Student: A tyrosine sits on a loop at one end of this site, near a strand and a helix. The target is a phage portal protein from Bacillota, and the design is a 73-residue minibinder.

Target sequence: MTSKIKNAVTKAIHNLFGDDYAVYTAYTEQGFSEPCFIVEMFPLNVQSTNSFLDDETQTVRIRYVPKDISQDEFIDVAEKLRNLFLYNPLVLSDGMRIRSFSIDFSLENYTLVTELVYNYTIKVRNESTYDKAEDLILGGDL

Starting design: HPLPDLSIRFRAGDLELLAQVVDVLEFVERARREPPSEEEIREQEEKARALYARMDPEQRADFRRFLRQVEEQ

Modelled complex:
């Protein structure tokens, strides 16, 4: 899920802002062009609901690094990110749709930081969790 | 001379407040390249004081730390 969310977020940013803004991941700290976005995936929080389902919480941080500090540019970016992510579902590569119900902004050392929180439930086990007789069949074939 | 540090959070509905804080950052960055007049400094200090009054306690703490750095430069 983390990789699918990262890819969907980066693609959404690229589609909206275009080629003038490079999009980097949090683990890429060398050589970036300004203006850019840096997407960070926070450690996944997982809580078991039952033996078949987990609730996951994925926090995403989007750092906008401006070329020049501009009030108009910061507000334009913040409004676009709010409209892009708060009011629209994120569509993952498998067709799954998730929503962030919150968006937080911060200013950190002359960058605009946007935080999204995705909470979703995933199936972690099949409805049947017992080993099938096929394990015995495979052992018999040996 | 390093730029003064700022780390401050805003809610989704506070983009107007965010905009006014960015205006302060813009001024500080420009002031490093071209020293402002005494009147421009006074006007900016008055704006920063009015802006501070609109902040919650956590924002005030963050913004006050930033303003102290600006005043030392």
């Amino acid at each position: 899920m983390t990789s699918k969310i990262k890819n969907a977020v980066t693609k959404a940013i690229h589609n909206l802002f275009g080629d003038d803004y490079a999009v980097y991941t949090a683990y890429t700290e060398q050589g970036f062009s300004e203006p850019c976005f840096i997407v960070e995936m926070f450690p996944l929080n997982v809580q078991s609901t039952n033996s078949f389902l987990d609730d996951e919480t994925q926090t995403v941080r989007i750092r906008y690094v401006p070329k020049d500090i501009s009030q108009d540019e910061f507000i334009d970016v913040a409004e676009k990110l709010r409209n892009l992510f708060l009011y629209n579902p994120l569509v993952l590569s498998d067709g799954m749709r998730i929503r962030s119900f919150s968006i937080d902004f911060s200013l950190e050392n002359y960058t605009l930081v946007t935080e999204l929180v995705y909470n979703y439930t995933i199936k972690v086990r099949n409805e049947s969790t017992y080993d099938k007789a096929e394990d015995l069949i495979l052992g018999g074939d040996l | 001379h390093p730029l003064p540090d700022l780390s401050i959070r805003f809610r989704a509905g506070d983009l107007e407040l965010l905009a006014q804080v960015v205006d302060v950052l813009e001024f500080v960055e420009r002031a490093r390249r071209e020293p402002p007049s005494e009147e421009e400094i006074r006007e900016q200090e008055e704006k920063a004081r009015a802006l501070y009054a609109r902040m919650d306690p956590e924002q005030r703490a963050d913004f006050r730390r930033f303003l102290r750095q600006v005043e030392e430069q």

How do they meet?

Tutor: That tyrosine is the target's Tyr110, which the binder's Leu3 and Leu25 rest against. The binder's strand pairs with the target's backbone at Phe105 and Leu107, and its first helix covers those side chains and the neighbouring target helix. Every structure and outcome here is computed, so a prediction, not an assay, decides each verdict.

Student: Evaluate V22A. In the binder's helix, Val22 touches the target's Gln71, Phe74 and Leu107.

Tutor: Predicted affinity increases, and this variant becomes the current lead. Ala22 keeps Gln71 and Phe74 but gives up Leu107, which the binder's Leu25 now reaches. The binder's Asp23 also meets Gln71, though a few other contacts lapse. A smaller side chain probably lets the helix settle more comfortably.

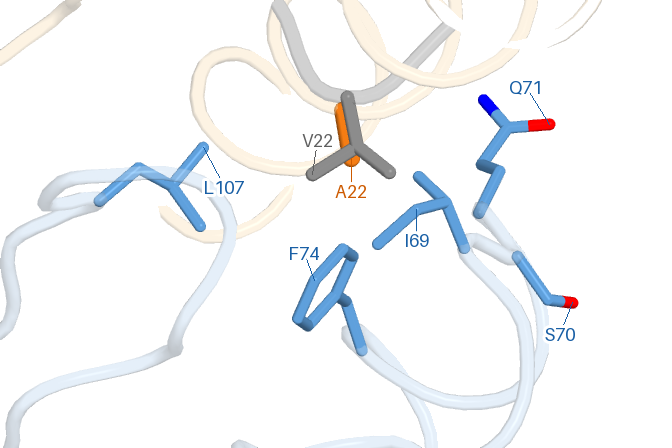
V22A, with the old side chain gray, the new one orange, and target residues including Gln71, Phe74 and Leu107 blue. Dashes in these pictures mark polar contacts in a single prediction; only those that persist from model to model count as bonds in the text.

Student: Is A22L a gain or a loss? It puts leucine where alanine meets the target's Gln71 and Phe74.

Tutor: Seemingly a large loss in predicted binding. The binder can no longer be placed reliably, so there are no new contacts to read. I infer that leucine needs more room than this spot offers.

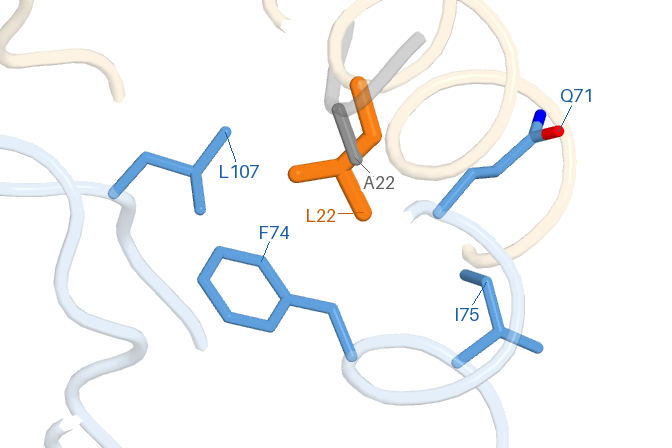
A22L beside the target's Gln71, Phe74, Ile75 and Leu107.

Student: On the binder's strand, Arg9 forms a salt bridge with the target's Asp104 and leans on Ser106. Does R9T hurt or help?

Tutor: It hurts predicted binding. Threonine touches Asp104 and hydrogen-bonds to Ser106, but the salt bridge is gone. Although threonine generally suits strands, that may not make up for arginine's reach and charge.

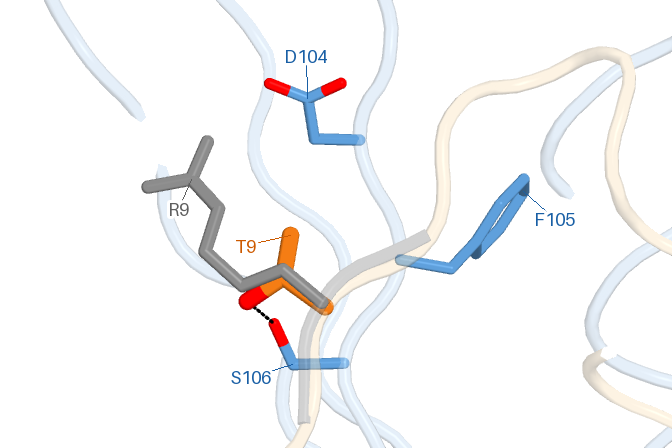
R9T across from the target's Asp104, Phe105 and Ser106.

Student: What would you anticipate from F10L? The binder's Phe10 pairs backbones with the target's Phe105 and lies against Ser106 and Leu107.

Tutor: Essentially no change in modelled binding, so phenylalanine stays. Leucine keeps the backbone bond and contacts Phe105 and Leu107. It seems another sizeable hydrophobic side chain can stand in for the ring.

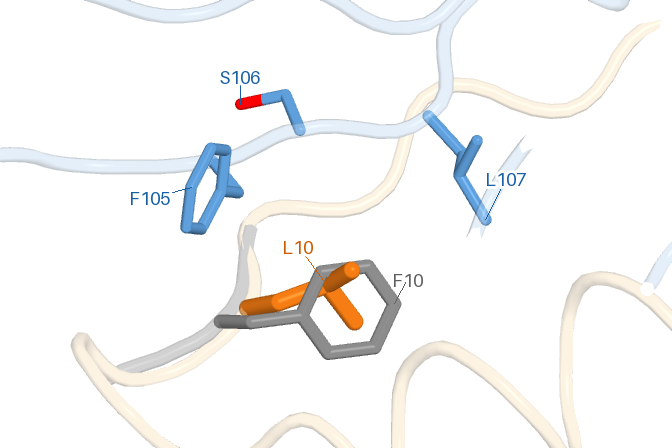
F10L with the target's Phe105, Ser106 and Leu107.

Student: Further along the binder's helix, Glu29 touches the target's Ile69. After E29P, is binding more or less avid?

Tutor: Far less avid, by the prediction, and no dependable arrangement of the complex emerges. Proline lacks the backbone hydrogen that helical bonding needs, so it probably distorts the helix that faces the target.

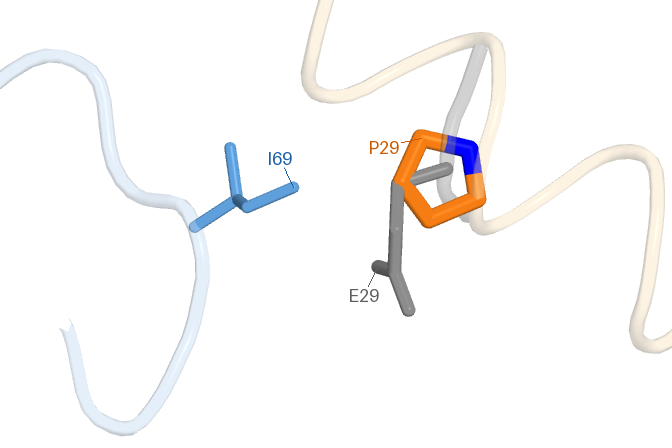
E29P near the target's Ile69.

Student: Could D5R weaken the interaction? Asp5, in a binder loop, only grazes the target's Asn109.

Tutor: Unlikely; it is predicted to strengthen it, and D5R joins V22A in the current lead. Arginine also just brushes Asn109, so the contacts do not explain the gain. Longer-range attraction to this acidic target is one possibility.

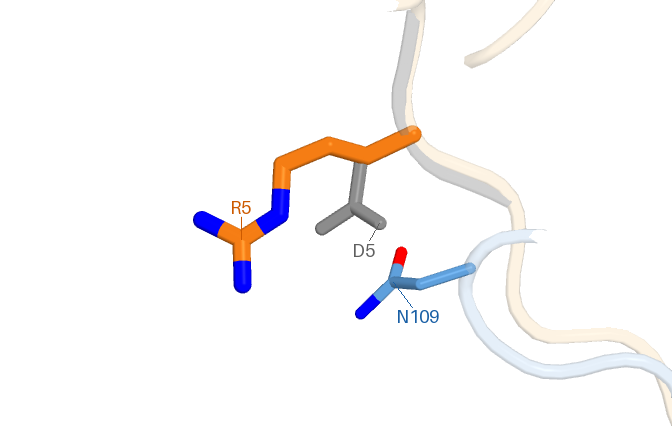
D5R next to the target's Asn109.

Student: Evaluate A22E, which replaces the alanine against the target's Gln71 and Phe74.

Tutor: Computed affinity decreases sharply, and the binder's placement becomes uncertain. Glutamate would push both bulk and charge against an aromatic ring. Since leucine also fares badly and alanine beats valine, size is the likeliest common cause.

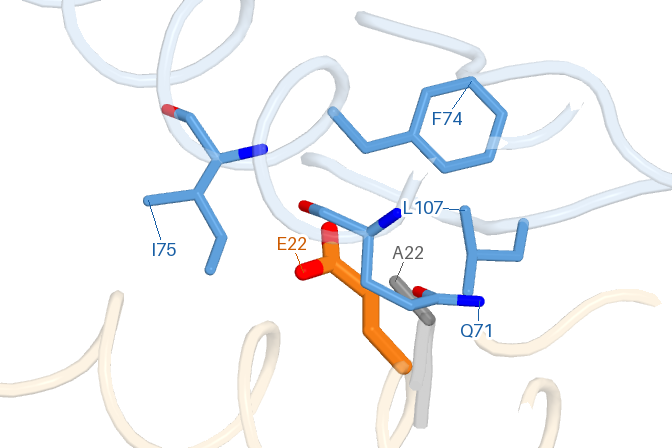
A22E among the target's Gln71, Phe74, Ile75 and Leu107.

Student: Would you call E29V a gain or a loss? It changes the glutamate resting on the target's Ile69.

Tutor: Seemingly a gain in predicted binding, and it is carried into the current lead. Val29 touches both Ile69 and the target's Tyr110, plausibly forming a small hydrophobic bridge between two loops. The binder's Arg9 loses its salt bridges to the target's Asp104 and Glu115, so those pairings appear dispensable in this variant.

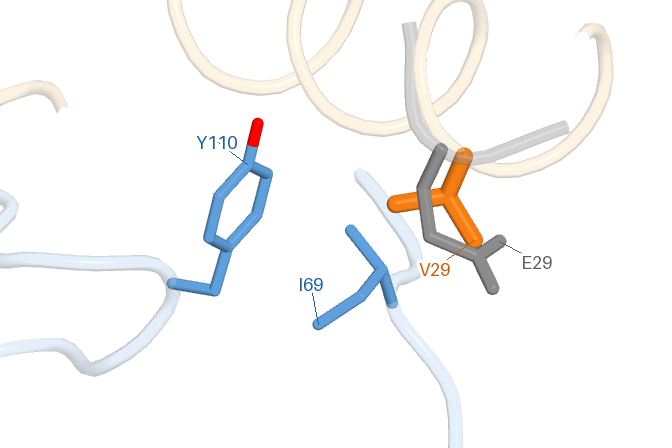
E29V with the target's Ile69 and Tyr110.

Student: Ala12, in the loop after the binder's strand, contacts the target's Ile103. Say whether A12G hurts or helps.

Tutor: Neither, as modelled, so alanine remains. Glycine gives up that packing but makes a backbone hydrogen bond to the target's Asp104, while the binder's Gly13 pairs backbones with Ile103. The new bonds may just offset the lost methyl group and added flexibility.

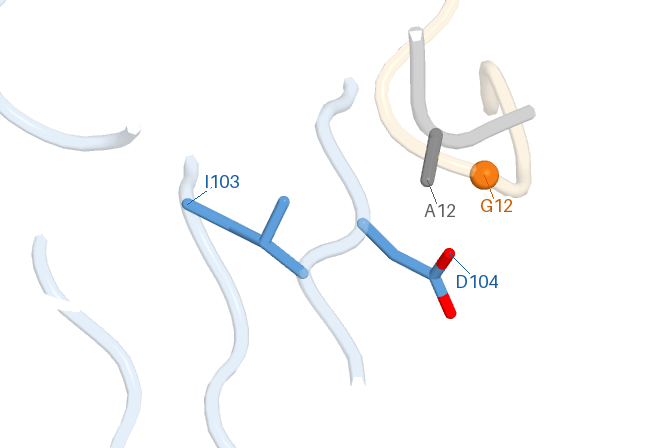
A12G beside the target's Ile103 and Asp104.

Student: What do you expect from A19S? In the binder's helix, Ala19 touches the target's Ile75, and its backbone hydrogen-bonds to Gln71.

Tutor: Essentially no change in predicted binding, and the edit is not kept. Serine preserves both contacts and adds a hydrogen bond to Gln71. That bond probably earns about what it costs to pull the polar groups away from water.

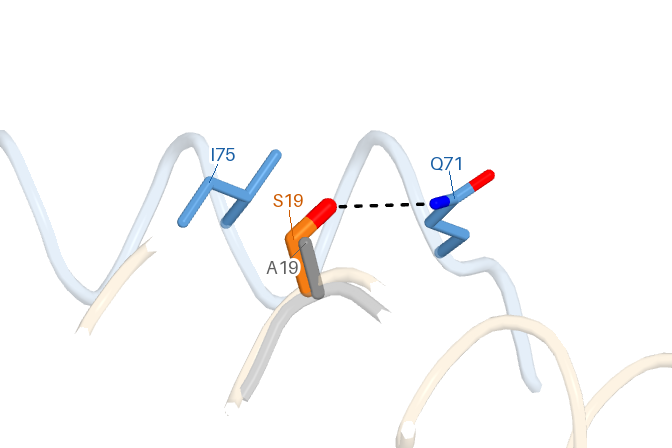
A19S with the target's Gln71 and Ile75.

Student: Pro4, in the binder's opening loop, hydrogen-bonds through its backbone to the target's Tyr110. Does the P4Y variant bind more or less avidly?

Tutor: Much less avidly, the prediction suggests. Tyrosine keeps the bond and adds packing against Tyr110, while contacts shift elsewhere, with the binder's Leu25 leaving the target's Leu107. The local contacts do not account for such a drop; perhaps proline's rigidity holds the loop in shape.

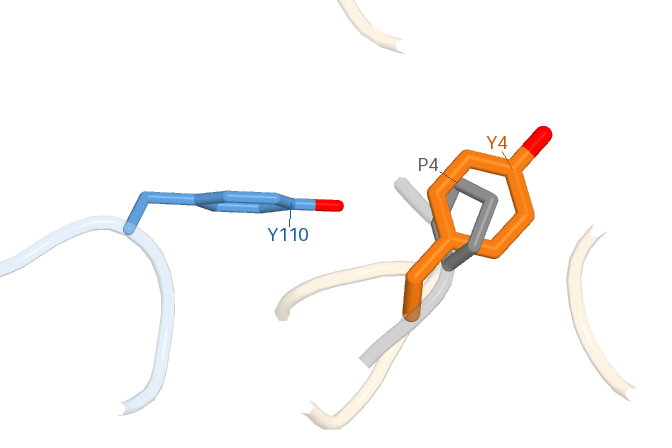
P4Y next to the target's Tyr110.

Student: The binder's Val29 spans the target's Ile69 and Tyr110. Could V29Q weaken the interaction?

Tutor: Yes, it is predicted to weaken it greatly. Glutamine still touches Ile69 and hydrogen-bonds to its backbone, but loses Tyr110. Glutamate also misses that tyrosine, which suggests that a compact nonpolar side chain fits here better than a long polar one.

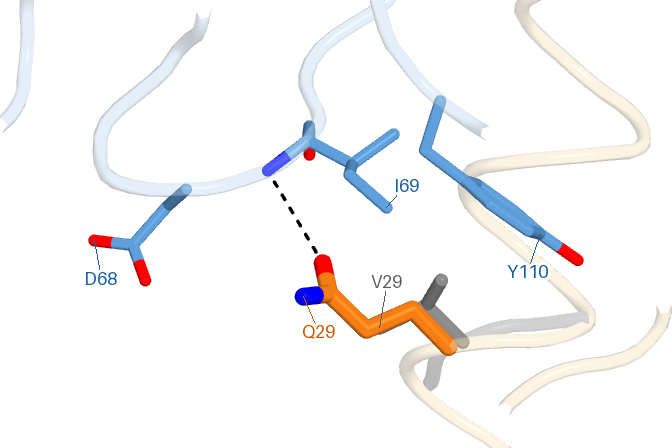
V29Q with the target's Asp68, Ile69 and Tyr110.

Student: Evaluate L18Y. Leu18 reaches from the binder's helix to the target's Phe105 and Leu107.

Tutor: Expected affinity decreases steeply, with no trustworthy docked structure to inspect. Tyrosine's broad ring and polar hydroxyl probably fit poorly in the hydrophobic space that leucine occupies.

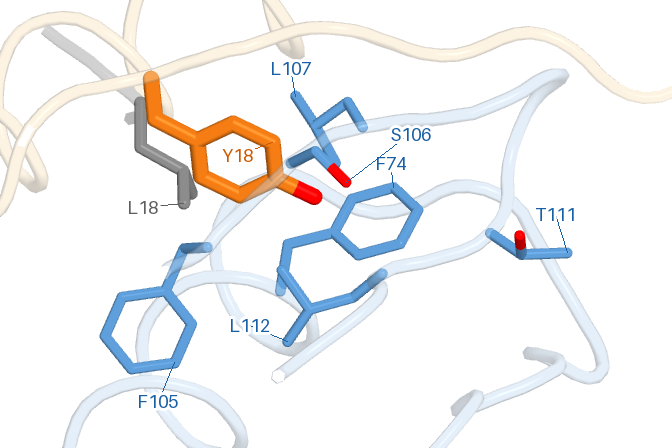
L18Y laid onto the earlier design's pose, with target residues including Phe74, Phe105, Leu107 and Leu112.

Student: Asp23, on the binder's helix, lies against the target's Gln71. Is D23N a gain or a loss?

Tutor: Seemingly neither; the prediction is a wash, and aspartate stays. Asparagine keeps the Gln71 contact with nearly the same shape, so the negative charge appears unimportant.

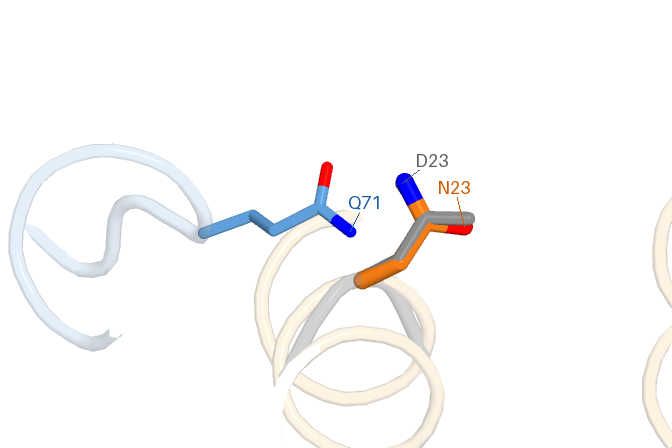
D23N beside the target's Gln71.

Student: And does D23R, replacing that same aspartate against Gln71, hurt or help?

Tutor: It hurts modelled binding. Arginine still touches Gln71, so the contacts offer no clear explanation. Because removing the charge is tolerated, I suspect arginine's length or positive charge.

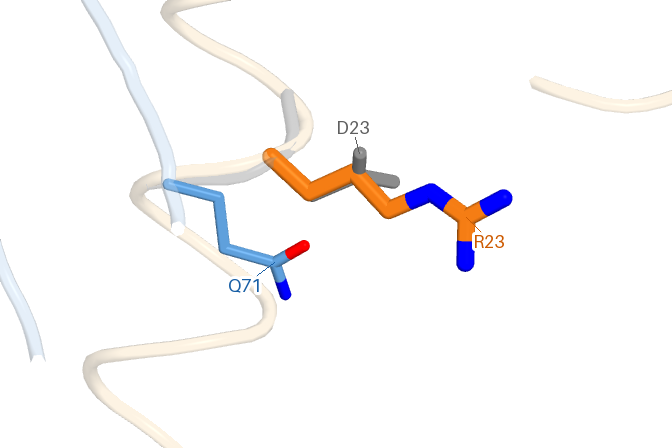
D23R beside the target's Gln71.

Student: The binder's helical Val21 rests on the target's Leu107. What would you anticipate from V21A?

Tutor: A large decline in predicted binding. Alanine hardly reaches Leu107, probably leaving a gap in the hydrophobic packing. The same substitution is favored next door at position 22, a reminder that adjacent helix residues face quite different surroundings.

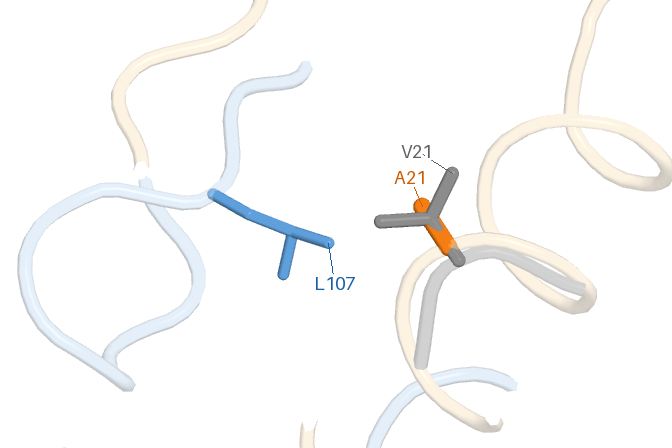
V21A near the target's Leu107.

Student: L18A shortens the leucine on the target's Phe105 and Leu107. Is binding more or less avid?

Tutor: Far less avid, as computed, and the binder finds no convincing position. Alanine likely leaves a hollow between the two proteins. Together with the tyrosine variant, this suggests a need for roughly leucine's size and shape.

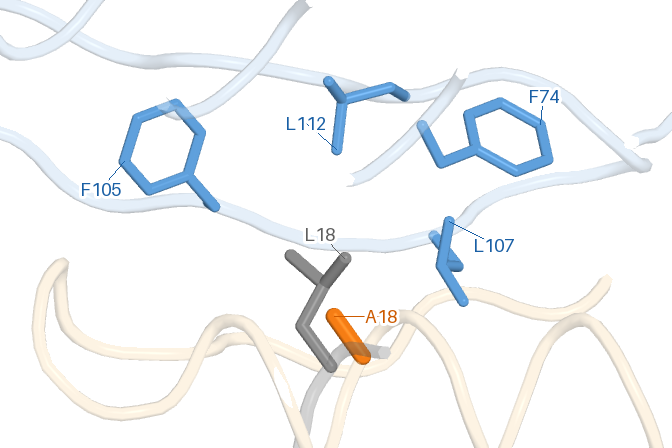
L18A among the target's Phe74, Phe105, Leu107 and Leu112.

Student: In the binder's helix, Glu26 touches the target's Ile69 and Ser70 and hydrogen-bonds to the backbone of Gln71. Could E26D weaken the interaction?

Tutor: Yes, the predicted weakening is large. Aspartate keeps Ile69 but loses Ser70 and the hydrogen bond, and the binder's Asp23 parts from Gln71. The charge is unchanged, so the likely cause is reach: aspartate is one carbon too short to meet the start of the target's helix.

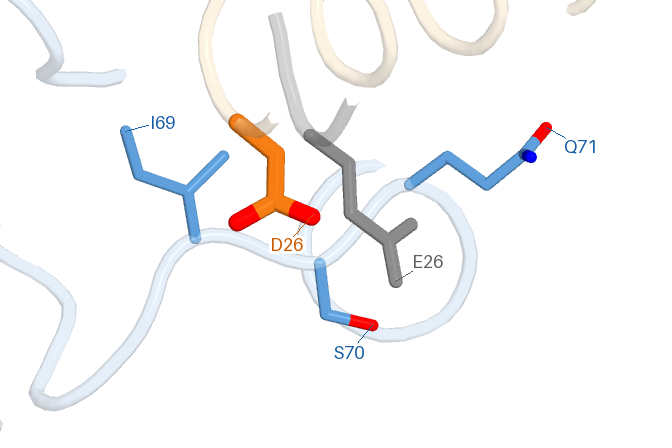
E26D with the target's Ile69, Ser70 and Gln71.

Student: Which design comes out best overall?

Tutor: The one carrying V22A, D5R and E29V. Its predicted binding is far better than the starting design's, and its interface is modelled with confidence.

Final design: HPLPRLSIRFRAGDLELLAQVADVLEFVVRARREPPSEEEIREQEEKARALYARMDPEQRADFRRFLRQVEEQ

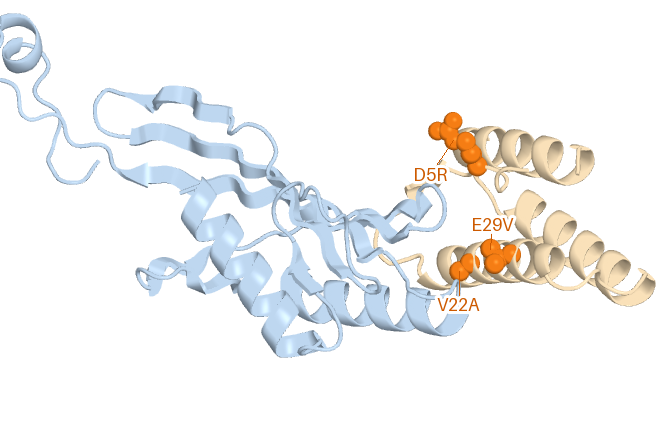
The whole final complex, with the target pale blue, the binder pale orange, and the side chains changed by D5R, V22A and E29V as orange spheres.

Student: So what does this target want from a binder?

Tutor: The predictions favor backbone pairing from the binder's Leu6, Ile8 and Phe10 to the target's Asn109, Leu107 and Phe105, alongside a closely fitted helix. On that binder helix, they favor leucine at 18 and valine at 21 over the target's hydrophobic strand, a small alanine at 22 against Phe74, a glutamate at 26 long enough to reach Gln71's backbone, and a nonpolar valine at 29 between Ile69 and Tyr110. Elsewhere in the binder, they prefer proline at 4 and arginine at 5 and 9, while modest edits at 10, 12, 19 and 23 make little difference.

They argue against bulk at 22, shortening 18, 21 or 26, tyrosine at 4 or 18, arginine at 23, and proline or a long polar side chain at 29. An extra hydrogen bond is no guarantee of better predicted binding here; side chains of the appropriate size and reach appear to matter more.